Biochemist: The target is holo-[acyl-carrier-protein] synthase from Clostridium tetani: MILGIGIDIIEIIRIKNAIERNSKFMKRVFTEKEIKYFEKINFRHESIAGRFAAKEAIVKALGTGFRNMKITDIEVINDKVGKPLVELKGGALEKIKVYKDVKIHLSISHNRDNAIAYSIIEGECI

The starting design is a 65-residue minibinder: SLEEFFAAFFERYGDADPENIEDYFGIFWDLYGPDYVPGVPEDAFSEEDIARYAELARAYVEARR

Modelled complex:
């Protein structure tokens, strides 16, 4: 059954400016694995913005806000064909342990100015 | 204004735990700070300021109940 849905949108320029203003921004938001991926794509701002929006959308889909978790507890990686996959860690993972067969669906899109992400979390009661 | 910034910050991240709110504040400041308070350096807030803001987040939420 659907446990939750979430959507988020962010202007790509905000991401660009945050990275330029503060060298700590990337490490506050992203895991080392995510940062290594961004290095491979030369820190394309639309891709970074999409992953930020993805984390926000997933938090909305979890339905518990930011209590008991860090934003780095949500890790978005790519599979072999470039589809984003979600891994939950730490406090974020604890939020779904009351369910079984949990699947986190994620779609990310962008145009020149904005990145948008949409997430559906499915699962079953134990 | 700074007041508007804090209101927006707490609406989005006000439910974060105290040990994490400094990171969320930094993130929100880097993304949206210039909209509310142009020209302020990113290091304008100390760790003491961040801890004070966590306390203000709790007070803000309680005042709205």
């Amino acid at each position: 059954m659907i446990l939750g849905i979430g959507i988020d949108i962010i202007e790509i320029i905000r991401i660009k400016n945050a990275i330029e203003r503060n060298s700590k921004f990337m490490k506050r938001v992203f895991t080392e694995k995510e940062i290594k991926y961004f290095e491979k794509i030369n820190f394309r701002h639309e891709s970074i913005a999409g992953r930020f929006a993805a984390k926000e959308a997933i938090v909305k889909a979890l339905g518990t806000g930011f209590r008991n978790m860090k934003i780095t507890d949500i890790e978005v990686i790519n599979d072999k064909v470039g589809k984003p996959l979600v891994e939950l860690k730490g406090g974020a993972l604890e939020k779904i342990k009351v369910y079984k067969d949990v699947k986190i669906h994620l779609s990310i899109s962008h145009n020149r100015d904005n990145a948008i992400a949409y997430s559906i979390i499915e699962g079953e009661c134990i | 204004s700074l007041e508007e910034f804090f209101a927006a910050f707490f609406e989005r991240y006000g439910d974060a735990d105290p040990e994490n709110i400094e990171d969320y504040f930094g993130i929100f400041w880097d993304l949206y700070g210039p909209d509310y308070v142009p020209g302020v350096p990113e290091d304008a807030f100390s760790e003491e300021d961040i801890a004070r803001y966590a306390e203000l987040a709790r007070a803000y939420v309680e005042a709205r109940r």

Where does it sit?

Structural biologist: Its second helix lies against a hydrophobic patch that includes target Ile10, Ile15, Phe25, Val29 and Phe52, bordered by Arg14, Arg21 and Arg28. Its first helix and the following loop reach target Glu56 and the loop around Phe66. All structures and outcomes here are computed, not measured.

Biochemist: Is the binder change Glu42Asp worth pursuing?

Structural biologist: Not for binding, which is predicted to be unchanged. Either acid in this loop only grazes target Arg21, so shortening it has little to disturb.

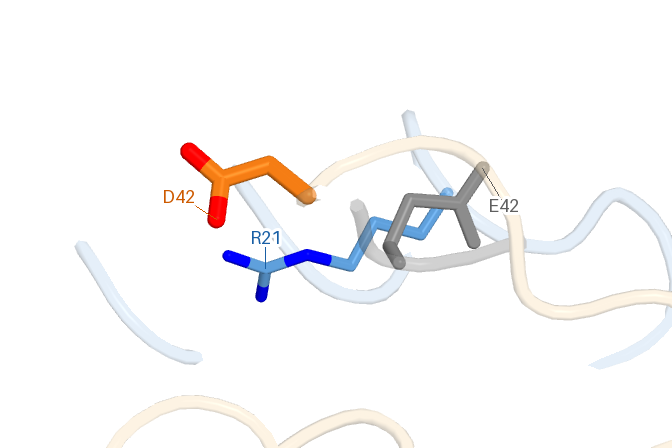
Glu42Asp near target Arg21, with the old binder overlaid on the new pose, the old side chain gray, the new orange and target residues blue. Throughout, dashed lines are the polar contacts of just the one model drawn; only those that persist from model to model count as bonds in the text.

Biochemist: Would Asp30Ser make a stronger or a weaker candidate?

Structural biologist: Stronger, the prediction suggests, and it becomes the incumbent, the design we build on. In helix 2, serine keeps the packing against target Ala18 and Phe25 and the hydrogen bonds to Arg21 and Asn22, though it stops packing against Asn22. A small, neutral side chain may suit the edge of a hydrophobic patch better than a charged one.

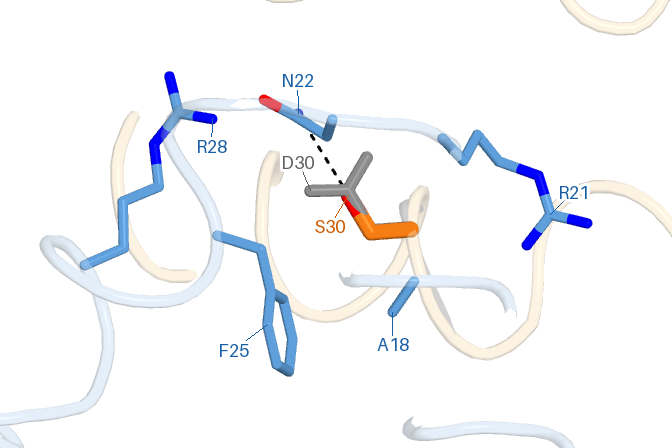
Asp30Ser with target Ala18, Arg21, Asn22, Phe25 and Arg28.

Biochemist: Does Leu31Tyr give the target a stronger partner?

Structural biologist: No, a far weaker one in the model. This helix 2 leucine nestles among target Ile10, Arg14, Ile15, Ala18, Phe25 and Phe52. Tyrosine hydrogen-bonds to the target's Glu11 backbone but loses Ala18, both phenylalanines and the backbone bond to Arg14. Its longer, polar-tipped side chain probably cannot fit the same hollow.

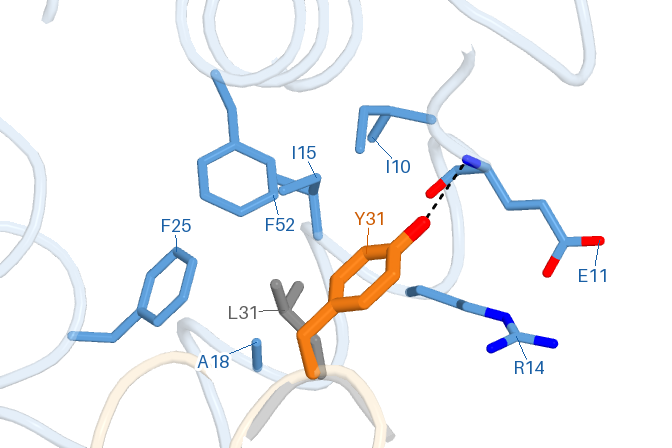
Leu31Tyr with target Ile10, Glu11, Arg14, Ile15, Ala18, Phe25 and Phe52.

Biochemist: After Phe45Tyr, how well does the design bind?

Structural biologist: About as well as before, by prediction. This loop position goes from no steady contact to resting against target Arg21, which is not enough to displace the incumbent.

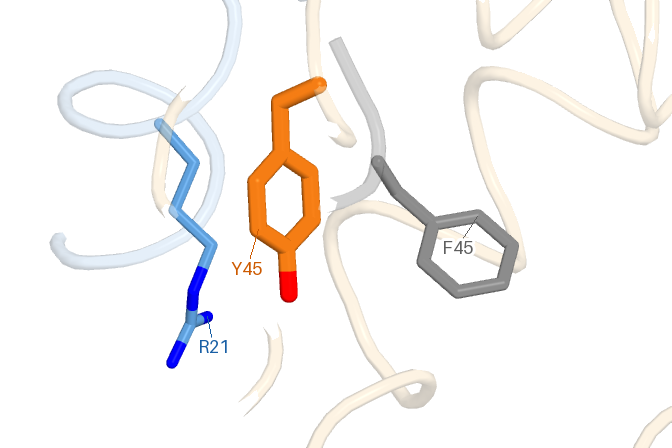
Phe45Tyr beside target Arg21.

Biochemist: Would Tyr13Leu be preferred over the incumbent?

Structural biologist: No, neither is predicted to bind better. Leucine in helix 1 gives up the hydrogen bond to target Glu56 but still meets Phe66, which binder Phe28 now touches too. That bond looks dispensable.

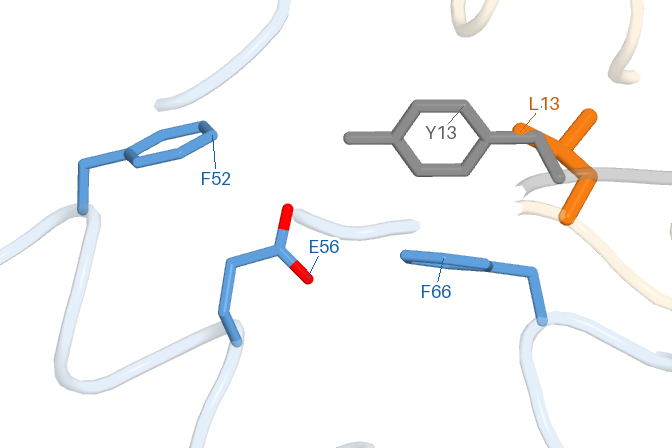
Tyr13Leu with target Phe52, Glu56 and Phe66.

Biochemist: Is Glu47Leu worth taking further?

Structural biologist: No, it is expected to bind worse. From helix 3, the glutamate forms a salt bridge with target Arg28, hydrogen-bonds to Asn22 and lies against Lys24. Leucine holds none of these contacts, suggesting that this basic rim needs a polar partner.

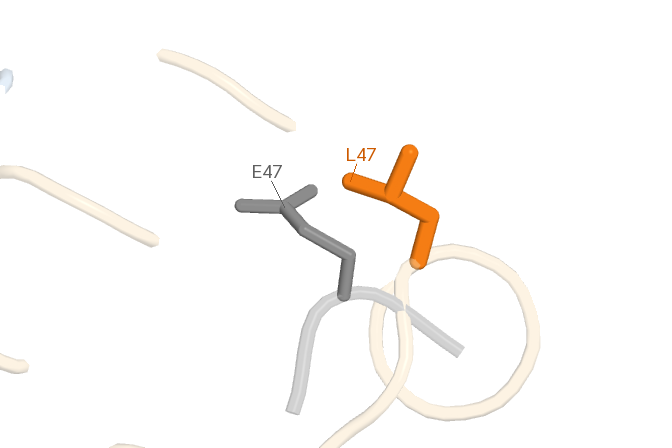
Glu47Leu, with the old binder overlaid on the new pose and no target residue close enough to draw.

Biochemist: Is Tyr24Arg a stronger or a weaker candidate?

Structural biologist: Weaker, as modelled. This helix 2 tyrosine rests on target Phe66 and hydrogen-bonds to the backbones of Met69 and Ile71. Arginine keeps the first two contacts but loses Ile71. A rigid ring may position a polar group more precisely than a flexible chain can.

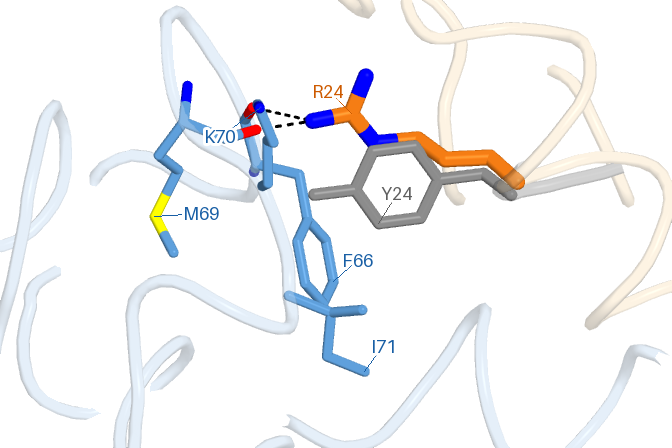
Tyr24Arg with target Phe66, Met69, Lys70 and Ile71.

Biochemist: Do Glu4Ala, Asp17Ser and Phe45Tyr together make a stronger partner?

Structural biologist: No, an equivalent one by prediction. Binder position 4, in helix 1, has no steady contact either way. In the loops, Ser17 keeps the bond to target Asn68's backbone and adds one to its side chain, while Tyr45 meets target Arg21 and bonds through its own backbone to Asn22. Extra contacts need not bring a gain.

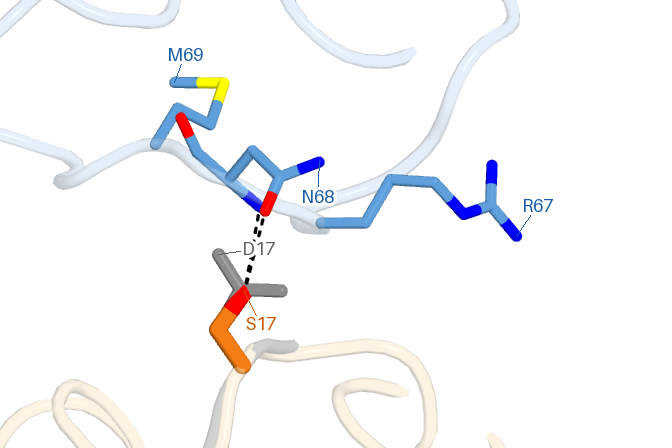
Asp17Ser with target Arg67, Asn68 and Met69.

Biochemist: How well does the design bind after Tyr13Ala?

Structural biologist: Probably about as well as before, the model says. Even alanine touches target Phe66, and binder Phe28 again joins in, perhaps compensating for the missing ring. The bond to target Glu56 is again lost without evident cost.

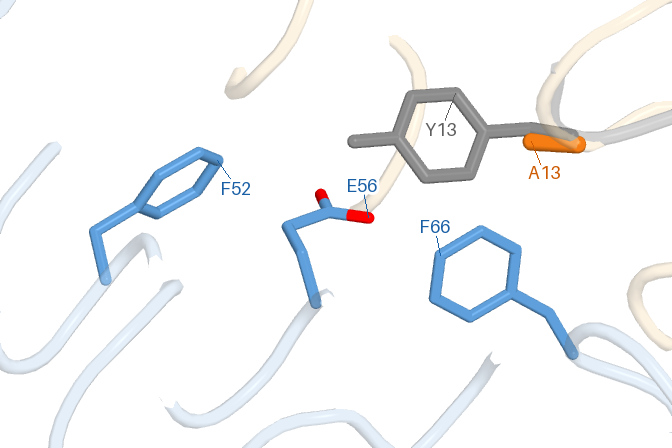
Tyr13Ala with target Phe52, Glu56 and Phe66.

Biochemist: Would a candidate with Asn20Val, Gly26Tyr and Glu47Tyr be preferred?

Structural biologist: No, the incumbent is predicted to bind better. In helix 2, Val20 trades a bond to target Met69's backbone for contact with Lys70, and Tyr26 leans on target Arg28. Tyr47 loses the bond to target Asn22 and the Arg28 salt bridge. That echoes Glu47Leu, though the blame cannot be assigned to one change.

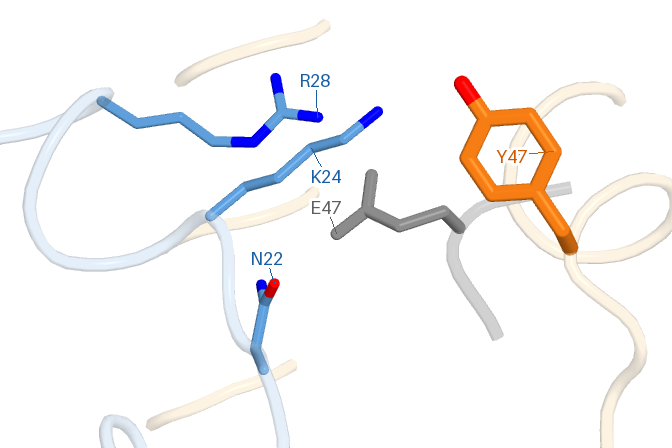
Glu47Tyr with target Asn22, Lys24 and Arg28.

Biochemist: Is Ala16Glu worth pursuing?

Structural biologist: No, computed binding is worse. The loop alanine only brushes target Phe66 and Arg67. Glutamate gains a salt bridge with Arg67, but binder Asp15 loses its bond to target Phe66's backbone. The new pairing may pull the loop out of position.

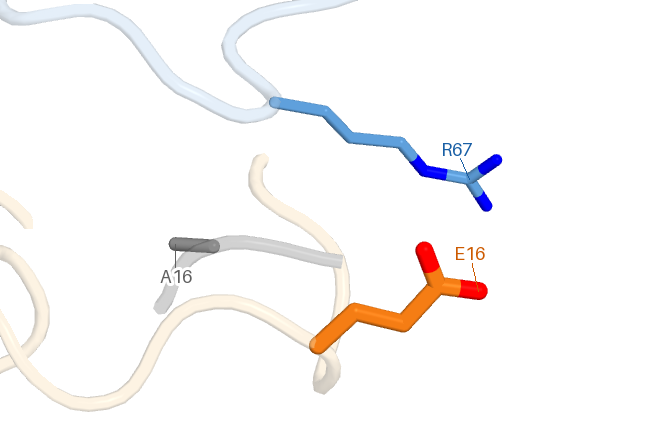
Ala16Glu near target Arg67, with the old binder overlaid on the new pose.

Biochemist: Would Asp17Glu, Asp23Met and Glu42Ile make a stronger or a weaker candidate?

Structural biologist: Weaker, it seems from the prediction. Binder position 17 loses its bond to target Asn68's backbone. Position 23, in helix 2, loses its salt bridge with target Arg28, and position 42 loses the one it makes with target Arg21 in the incumbent. All still touch those partners, so packing seems a poor substitute for the polar contacts, taken together.

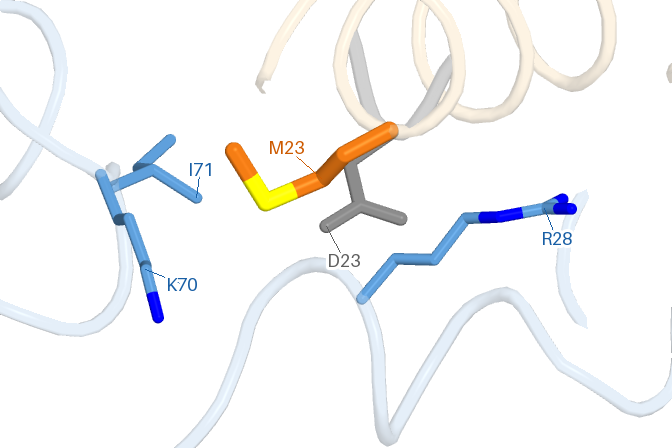
Asp23Met with target Arg28, Lys70 and Ile71.

Biochemist: Does Tyr24His give the target a stronger partner?

Structural biologist: No, a weaker one is predicted. Histidine stays against target Phe66 but bonds to neither the Met69 nor the Ile71 backbone, and binder Asn20 also loses its bond to target Met69. The shorter side chain probably cannot span the gap.

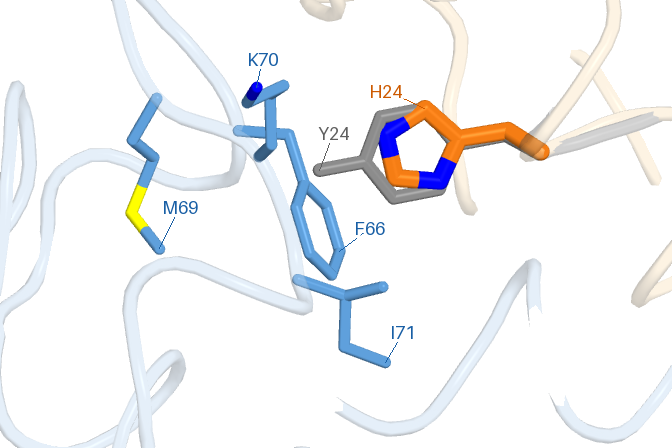
Tyr24His with target Phe66, Met69, Lys70 and Ile71.

Biochemist: After Asp23Glu, how well does it bind?

Structural biologist: It is expected to bind about as well as before. The longer acid preserves both the packing and the salt bridge with target Arg28, whose flexibility may accommodate either length.

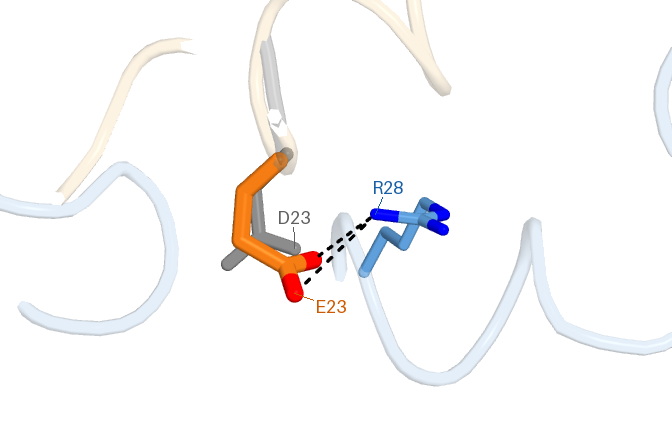
Asp23Glu beside target Arg28.

Biochemist: Would Tyr13Leu, Tyr24Phe and Tyr32Phe together be preferred?

Structural biologist: No, predicted binding favors the incumbent. Leu13 loses target Glu56 but touches Phe66 and bonds to it backbone to backbone, while Phe32 in helix 2 stays against target Arg14. Phe24 contacts target Phe66 and Lys70 but lacks the hydroxyl for the Met69 and Ile71 bonds. The other changes at binder position 24 make that loss the likeliest cause, although it isn't isolated here.

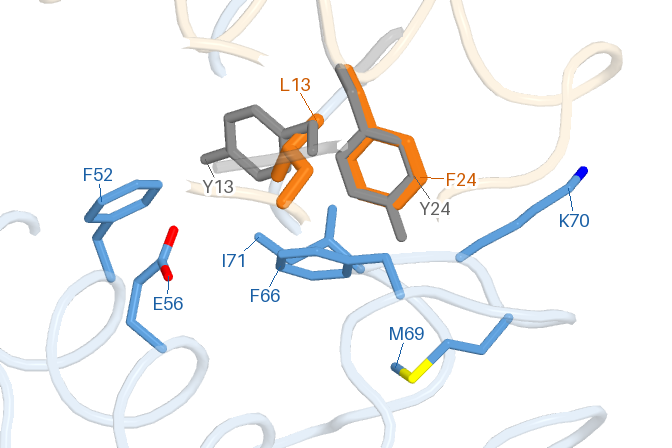
Tyr24Phe and Tyr13Leu with target Phe52, Glu56, Phe66, Met69, Lys70 and Ile71.

Biochemist: Is the combination of Gly33Leu, Phe45Tyr and Glu55Ala worth pursuing?

Structural biologist: Yes, it is predicted to bind better and becomes the incumbent. Tyr45 engages target Arg21 and Asn22, and binder Tyr24 gains packing against target Ile71. Binder positions 33 and 55, in helices 2 and 3, have no steady contact before or after. Tyr45 alone made no difference earlier. Leucine and alanine both favor helices and might steady the fold, but no single change can take the credit.

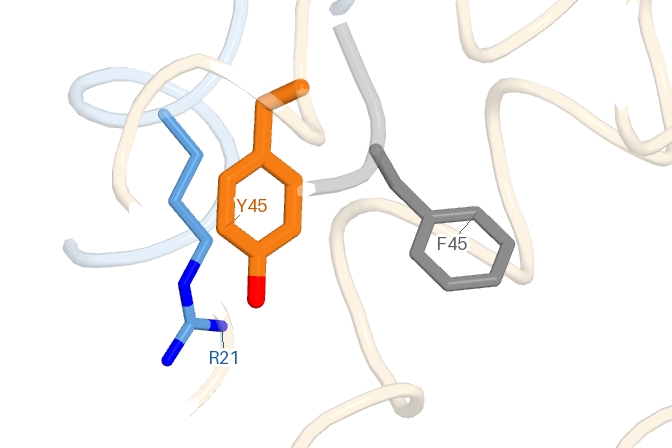
Phe45Tyr beside target Arg21.

Biochemist: Would Phe10Arg make a stronger or a weaker candidate?

Structural biologist: Stronger, as computed, so it is carried forward. Neither residue at this helix 1 position holds a steady target contact, and elsewhere binder Asp15 and Tyr24 stop packing against target Arg67 and Ile71, respectively. The contacts don't explain the gain.

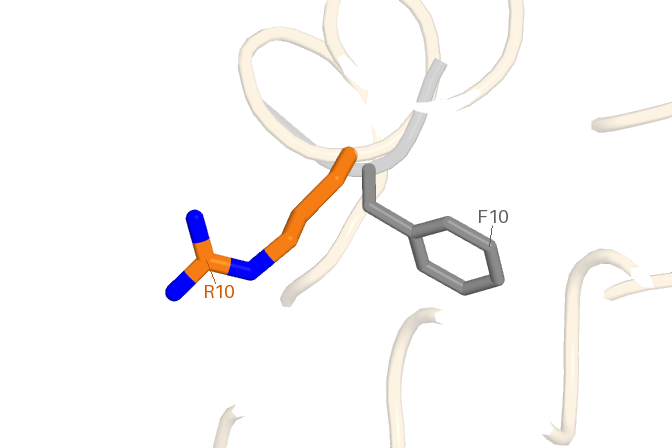
Phe10Arg, with no target residue close enough to draw.

Biochemist: Does Ile50Ala give the target a stronger partner?

Structural biologist: No, a far weaker one by prediction. This helix 3 isoleucine only skims target Asn22 and Arg28, and alanine has no steady contact. Binder Tyr45 and Glu47 both lose their bonds to target Asn22, although Ser30 gains one. The isoleucine's bulk may brace this part of the binder.

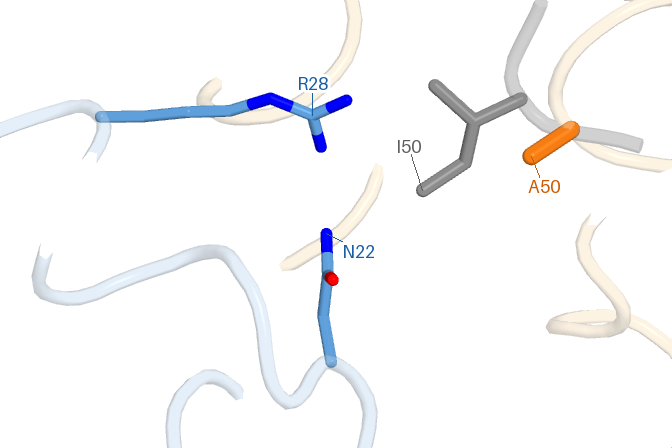
Ile50Ala with target Asn22 and Arg28.

Biochemist: Which design comes out best overall?

Structural biologist: The one carrying Phe10Arg, Asp30Ser, Gly33Leu, Phe45Tyr and Glu55Ala. It is predicted to bind far better than the starting design, with a confidently modelled interface.

Its sequence is: SLEEFFAAFRERYGDADPENIEDYFGIFWSLYLPDYVPGVPEDAYSEEDIARYAALARAYVEARR

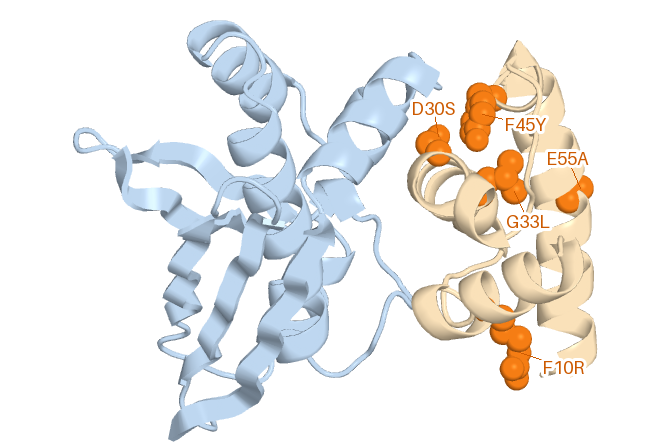
The whole final complex, with the target pale blue, the binder pale orange and side chains that differ from the start as orange spheres.

Biochemist: So what does this target want from a binder?

Structural biologist: The predictions favor an aliphatic centre on helix 2, with Ile27 against target Val29 and Phe52, and Leu31 reaching target Phe25 and Phe52. Beside it they favor small, neutral Ser30, and Tyr24, whose ring meets target Phe66 while its hydroxyl reaches the Met69 and Ile71 backbones. Acids suit target Arg28, namely binder Glu47 and either aspartate or glutamate at position 23. Binder position 13 tolerates smaller side chains.

They also favor keeping Arg10 and the Leu33, Tyr45 and Ala55 combination in the binder, for less certain reasons. They argue against tyrosine at 31, replacing Tyr24, stripping away the acids facing the target's arginines, glutamate at 16, and trimming Ile50, however little it touches the target.